Scientist: What surface does this nanobody cover on its target, a gene transfer agent family protein from Alphaproteobacteria?

The target sequence: MSTTHREFFGDAERDFRLTPKLIGELERLTDAGIGALCKRLFAGDFSHKDICETVRLGLIGGGEDPQSAANLVAVYASDAPLARVYPTAVSILEAAWFGVDEETEEAAE

The starting nanobody: QVQLVESGGALVQPGGSLRLSCAASGFTKRILMSRWYRQAPGKEREWVAGMLYSRGYKSYEDSVKGRFTISRDDARNTVYLQMNSLKPEDTAVYYCNVLSDGAYWGQGTQVTVSS

Predicted complex (target, then binder):
């Protein structure tokens, strides 16, 4: 079970992960506990900041340096329909909340 | 193409029950979650319930907790909202919403709770 979400974002496959430190930072930036943030994001009551900070901090936890993460969000979140970026934010929180099943080849093959 | 079709809205008496259905077709990408919203006359559309597909996590607006249940039937590609102990304040047009590679909406189904 992994807490890393991986998907194509902008121009490449990217890893997103909210470490415990990054969850704390996300809580400060969005002024909400992680549980409340998840609920409002799942309900569609998000702010633009909720989406952008979730993605940015996810990129940092996935291995991007902070300046690169900020640039990726500035370029690809502001240039994409919000409806396309929102699923990415949901997936990052889902991975942090429940984990992601790791890919495993079928042993019987 | 992606289609969401709600059904099941009706006139019911207070205390009654209804089950709303949302039949989904045309999705080629992973569905992340399904949601129900409602809009009463003269009010803004409000979220009622949601379900994440990967783990079946369900959440509800406070005023419907314990009375409404969101569920799905994967074989029929259909999402349900079971509404019990209905009150006049539940009167609204109910909309199905699916989040996948974008957000998709149905046309709505009218629920009226009145004596």
């Amino acid at each position: 079970m992994s807490t890393t979400h991986r998907e194509f974002f902008g121009d490449a496959e990217r890893d997103f992960r909210l470490t415990p430190k990054l969850i704390g930072e996300l809580e400060r930036l969005t002024d909400a506990g992680i549980g409340a943030l998840c609920k409002r994001l799942f309900a569609g009551d998000f702010s633009h900041k909720d989406i952008c900070e979730t993605v940015r901090l996810g990129l940092i936890g996935g291995g991007e340096d902070p300046q690169s993460a900020a640039n990726l969000v500035a370029v690809y979140a502001s240039d994409a329909p919000l409806a396309r970026v929102y699923p990415t934010a949901v997936s990052i929180l889902e991975a942090a909340w429940f984990g992601v099943d790791e890919e495993t080849e079928e042993a019987a093959e | 193409q992606v289609q969401l079709v709600e059904s099941g809205g009706a006139l019911v008496q207070p205390g009654g029950s209804l089950r709303l259905s949302c039949a989904a077709s045309g999705f080629t990408k992973r569905i992340l979650m399904s949601r129900w919203y409602r809009q009463a006359p003269g009010k803004e559309r409000e979220w009622v319930a949601g379900m994440l597909y990967s783990r079946g996590y369900k959440s509800y607006e406070d005023s419907v907790k314990g009375r409404f249940t969101i569920s799905r039937d994967d074989a029929r590609n259909t999402v349900y909202l079971q509404m019990n102990s209905l009150k006049p304040e539940d009167t609204a047009v109910y909309y199905c919403n699916v989040l996948s590679d974008g957000a998709y909406w149905g046309q709505g189904t009218q629920v009226t709770v009145s004596s």

Colleague: A mostly helical patch, where the target's F42, Y86, P87, V90 and F98 offer nonpolar surface beside acidic E94. Numbering runs sequentially along each chain, without an antibody scheme. All structures and binding outcomes here are computational estimates, not measurements. Each step swaps binder residues in the template, the best design so far.

Scientist: Take M33V and R35H. M33 rests on target F42 and V90, while R35 hydrogen-bonds to Y86 and the F42 backbone. What happens?

Colleague: Computed binding goes down, and no reliable pose emerges. Both replacements are shorter and may fail to reach those partners.

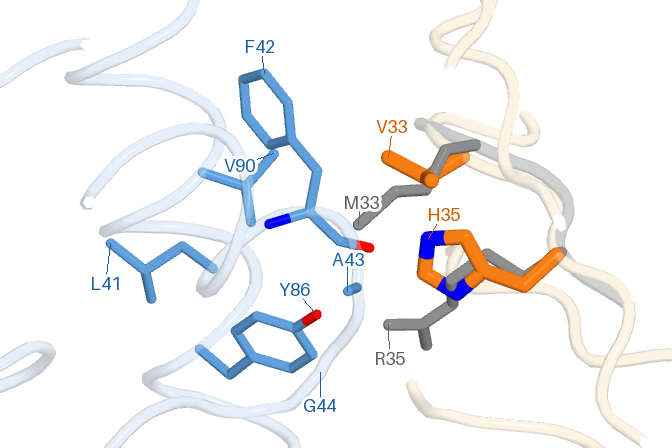
M33V and R35H near target F42, Y86 and V90, with old side chains gray, new ones orange and target residues blue. Each close-up shows one of several predicted models, with close polar atoms joined by dashes; only those that persist from model to model count as bonds in the text.

Scientist: What about M33A with Y57H? Both old residues touch target F42, and Y57 also meets F98.

Colleague: The calculation disfavors the pair and cannot place it confidently. Less nonpolar cover for F42 is a plausible cause.

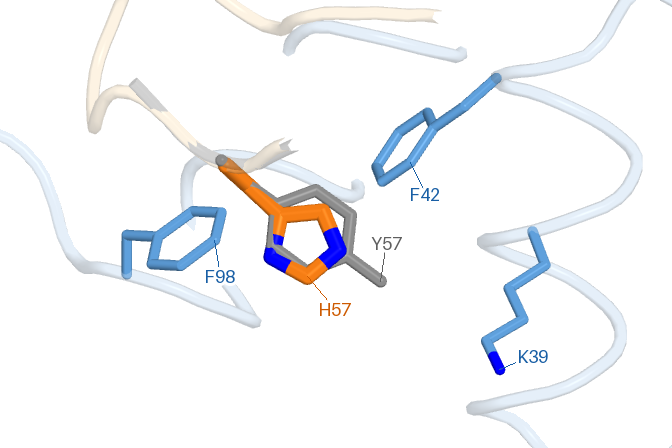
Y57H beside target K39, F42 and F98.

Scientist: And L32H, L52K and R55N? L32 touches target P87, and L52 touches F42 and F98. R55 reaches the target's F98, G99 backbone and D101.

Colleague: Predicted affinity falls, with the pose uncertain. A charged lysine may sit poorly against two phenylalanines, though any of the swaps could contribute.

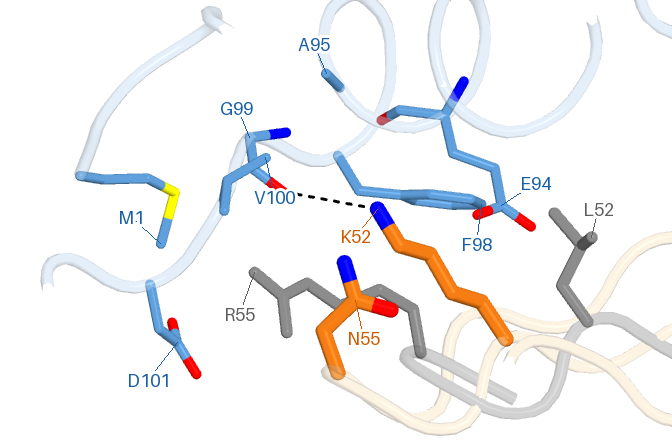
L52K and R55N with target E94, F98, G99 and D101.

Scientist: Suppose R35F and R55V replace the arginines that hydrogen-bond to target Y86 and form a salt bridge with target D101.

Colleague: That is disfavored by the calculation. The new contacts are unresolved, but neither hydrophobic side chain could supply those polar links.

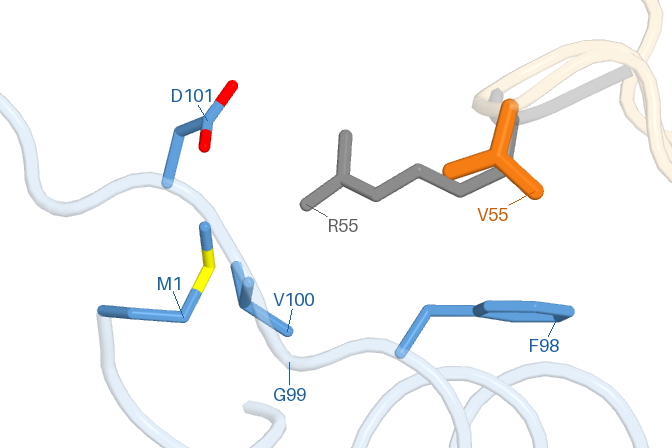
R55V near target F98, G99 and D101.

Scientist: How about R35N, L99V and G102N? R35 and L99 share target Y86, L99 also covers P87 and V90, and G102 grazes A83.

Colleague: Computed binding drops, leaving no dependable arrangement. Shortening both residues around Y86 may loosen the fit there.

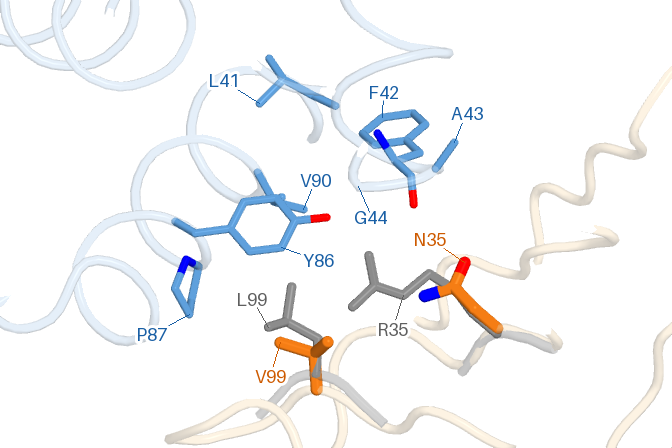
R35N and L99V around target F42, Y86, P87 and V90.

Scientist: Consider S100A, G102P and A103E in CDR3. S100 brushes target P87, G102 brushes A83, and A103 has no regular partner.

Colleague: Predicted affinity is essentially unchanged, so the starting design remains the template. P102 still grazes A83, the other new residues make no lasting contact, and the binder's D101 settles against target P87. These peripheral positions seem tolerant.

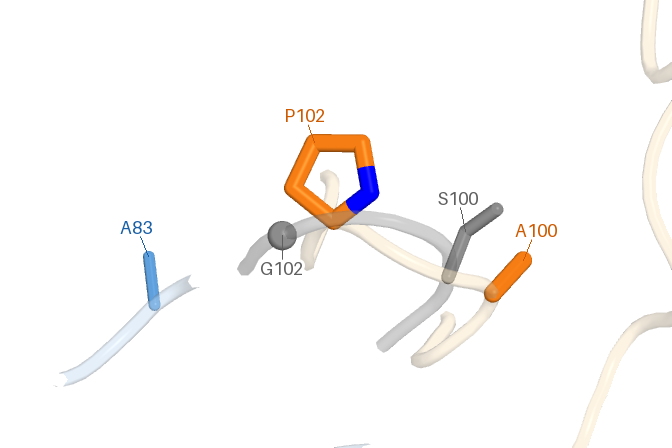
S100A and G102P with target A83.

Scientist: What of L32R, R35G and D101N? L32 contacts target P87, R35 holds F42 and Y86, and binder D101 skims A83 and R84.

Colleague: Computed binding goes down, without a trustworthy pose. Glycine removes the side chain at 35, and arginine may be a poor partner for nonpolar P87.

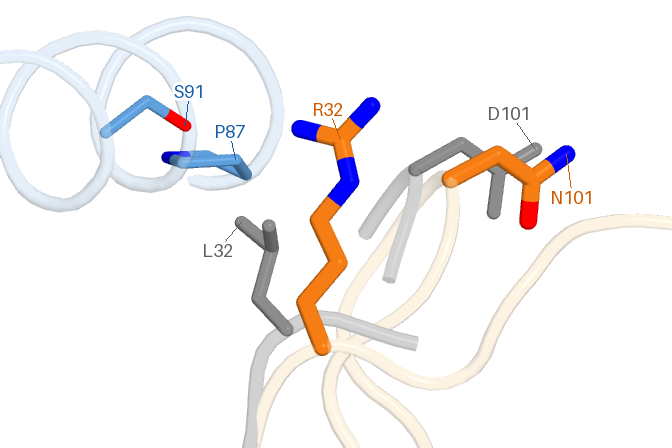
L32R and D101N with target P87 and S91.

Scientist: Then L32P with R35M, changing the same partners of target P87, F42 and Y86?

Colleague: Predicted affinity falls, and placement is unclear. Methionine keeps much of arginine's length but not its hydrogen-bond donors, while proline might distort CDR1.

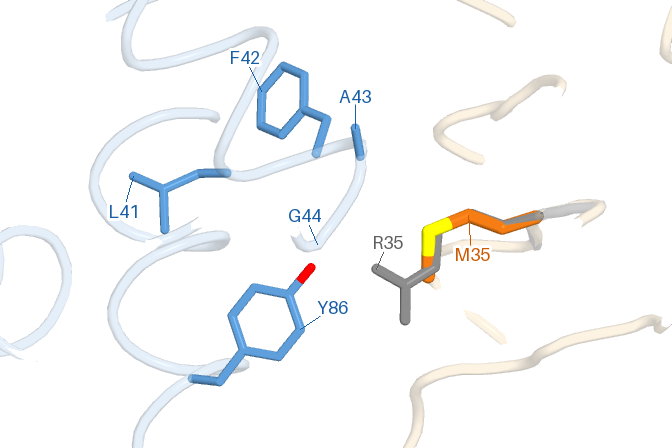
R35M beside target F42, A43 and Y86.

Scientist: And rings at those positions, L32F and R35Y, where the old residues meet target P87 and Y86?

Colleague: The calculation disfavors them, offering no firm pose. Tyrosine can hydrogen-bond, but probably cannot reproduce arginine's bridge between the F42 backbone and Y86.

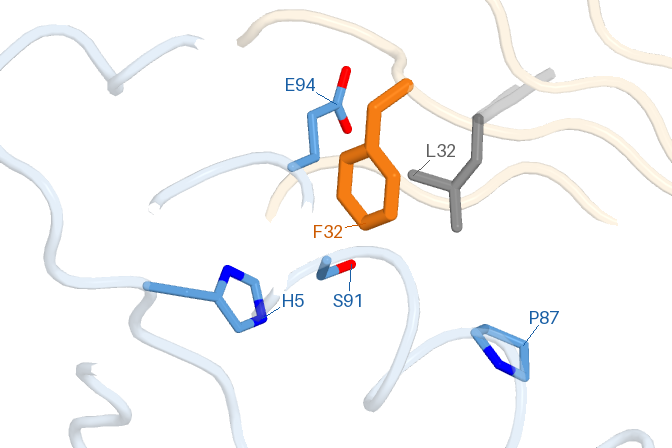
L32F near target P87, S91 and E94.

Scientist: R30 forms a salt bridge with target E94, and S54 hydrogen-bonds to it. What do R30Y and S54D do?

Colleague: Computed binding declines. The geometry is uncertain, but removing a positive charge and adding a negative one near E94 probably trades attraction for repulsion.

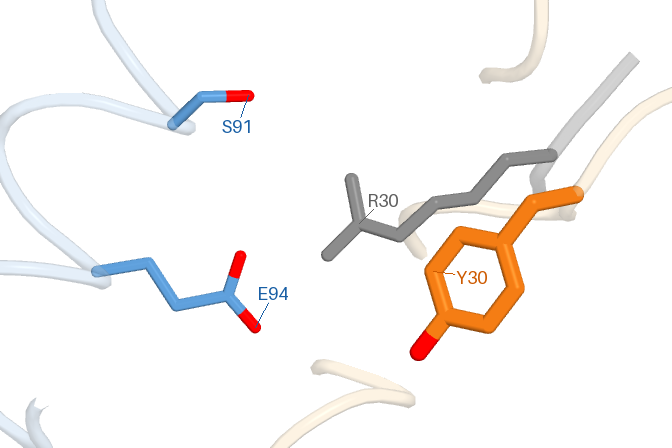
R30Y beside target S91 and E94.

Scientist: What about S54R with R55H? S54 bonds to target E94, while R55 engages target F98, G99 and D101.

Colleague: Predicted affinity rises, and this becomes the template. H55 lies against E94 and F98, giving up the links to G99 and D101, while R54 only skims target E94, V100 and E103. A compact ring may fit better at 55, with R54 keeping positive charge near this acidic stretch, but their effects cannot be separated.

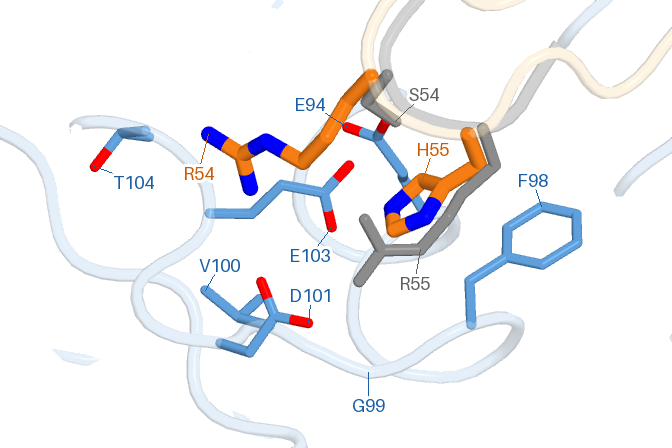
S54R and R55H with target E94, F98, V100 and E103.

Scientist: In this template, L32 touches target P87, and R35 leans on and hydrogen-bonds to Y86. How do L32F and R35I fare?

Colleague: Computed binding falls sharply, with no credible pose. Isoleucine cannot make that hydrogen bond, a likely cost, although the bulkier F32 may also hurt.

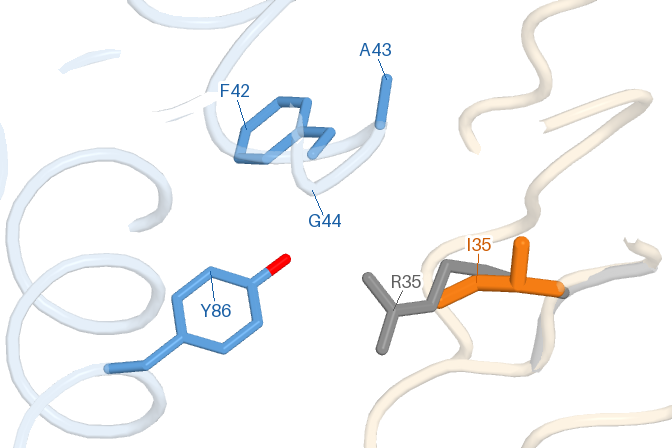
R35I near target F42, A43 and Y86.

Scientist: And L32I with A103D? L32 sits on target P87, and A103 still lacks a steady partner.

Colleague: The calculation favors this step, so both swaps enter the template. I32 keeps the P87 contact, D103 has no consistent partner, and binder R30 gains a hydrogen bond to target S91. Isoleucine's branching might subtly reposition CDR1, but the contacts do not establish which swap helps.

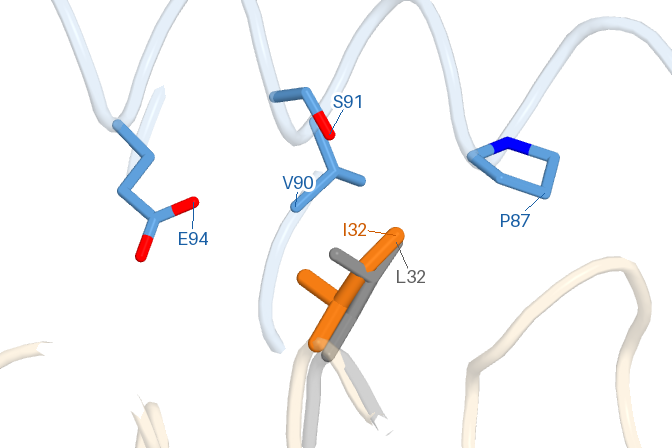
L32I beside target P87, V90 and S91.

Scientist: Take M33F and G102N. M33 covers target F42 and V90, while G102 lightly touches A83 and P87.

Colleague: Predicted affinity falls, and the template stands. Both new residues keep the old partners, but binder H55 loses a hydrogen bond it has in the template to the target's G99 backbone. Added bulk may shift the binder, though the cause is unclear.

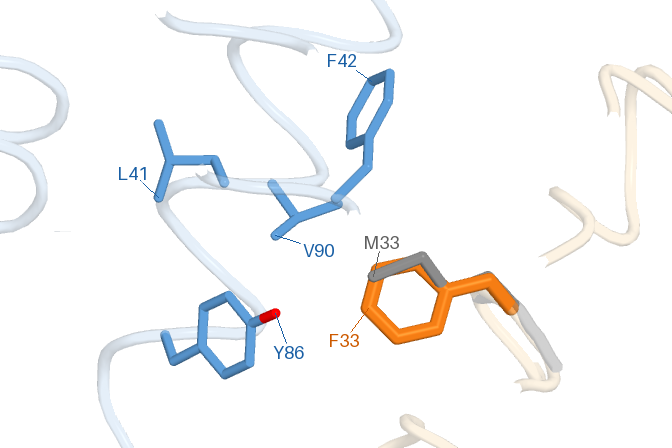
M33F among target L41, F42, Y86 and V90.

Scientist: What if M33F comes with L52Y and Y53V? M33 meets target F42 and V90, L52 meets F42 and F98, and Y53 has no stable contact.

Colleague: Computed binding goes up, and all three are carried forward. F33 keeps its partners, Y52 adds target E94, and V53 stays unengaged. Binder W47 and S59 now touch F42, although the hydrogen bonds to target S91 and G99 disappear. Fuller packing around F42 may outweigh those losses. Since M33F also appears in a disfavored step, it cannot take the credit alone.

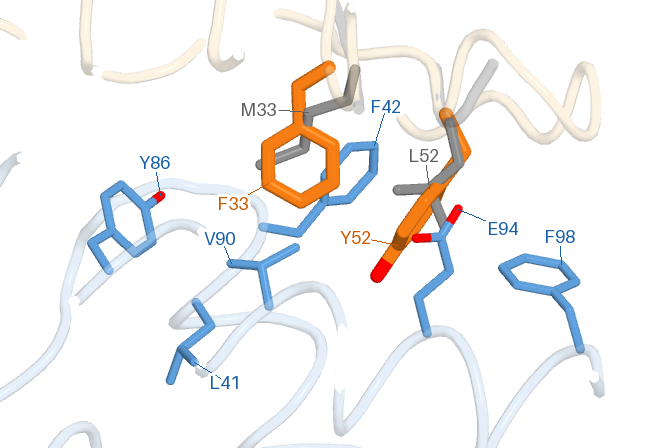
M33F and L52Y with target F42, V90, E94 and F98.

Scientist: How about Y52L and H55R, restoring the starting residues? Y52 contacts target F42, E94 and F98, while H55 touches the latter two and hydrogen-bonds to E94.

Colleague: The calculation strongly disfavors that. L52 retains the same partners, and R55 keeps F98 but exchanges E94 for a hydrogen bond to the G99 backbone. The two rings probably fit the E94 and F98 surface more closely.

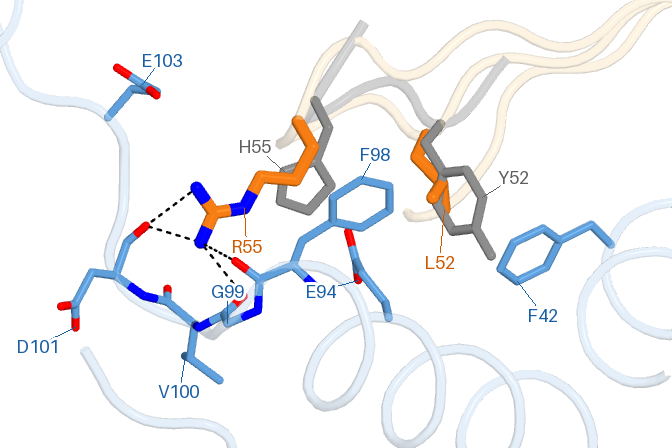
Y52L and H55R near target F42, E94, F98 and G99.

Scientist: And F33P with D103N? F33 lies on target F42 and V90, and D103 now grazes A83 and Y86.

Colleague: Predicted affinity falls steeply, and no convincing pose remains. Proline removes the aromatic surface and constrains the backbone, making it the likelier culprit, but the lost charge at 103 could matter too.

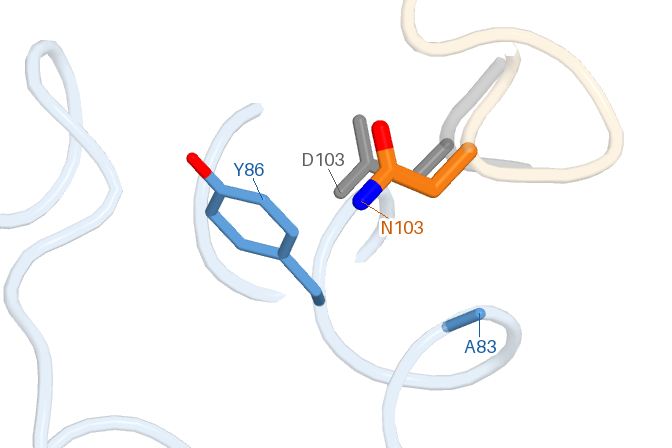
D103N beside target A83 and Y86.

Scientist: Which design comes out best overall?

Colleague: The template carrying L32I, M33F, L52Y, Y53V, S54R, R55H and A103D. Its computed binding is far above that of the start, and its interface is confidently predicted.

Its sequence: QVQLVESGGALVQPGGSLRLSCAASGFTKRIIFSRWYRQAPGKEREWVAGMYVRHGYKSYEDSVKGRFTISRDDARNTVYLQMNSLKPEDTAVYYCNVLSDGDYWGQGTQVTVSS

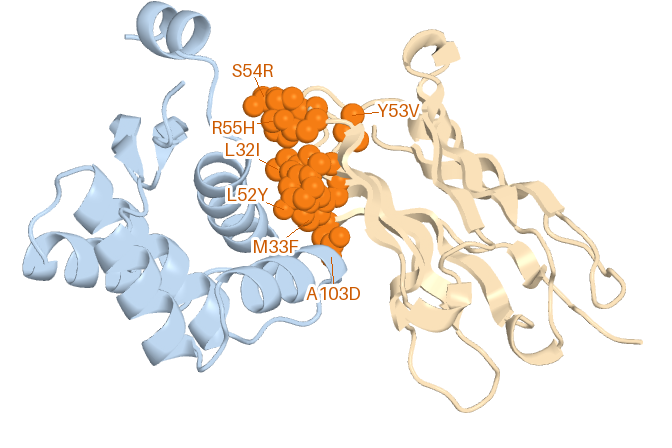
The whole final complex, with the target pale blue, the binder pale orange and side chains that differ from the start as orange spheres.

Scientist: So what does this target want from a binder?

Colleague: The predictions favor aromatic cover for target F42 and F98, supplied by binder F33, W47, Y52, H55 and Y57, with small S59 alongside. Aliphatic I32 and L99 suit target P87, with L99 extending to Y86 and V90. Around that nonpolar core, they favor positive charge or hydrogen-bond donors at target E94, here R30 and H55. Binder R35 bonds to target Y86 and the F42 backbone, and binder Y37 to the A43 backbone.

They disfavor every variant that replaces R35, as well as those with a small residue or proline at 33, lysine at 52 or an acid at 54. Each of those swaps comes with others, so the individual warnings are inferences. Binder positions 100, 102 and 103 look more forgiving, while the residues surrounding target F42 are best judged in combination.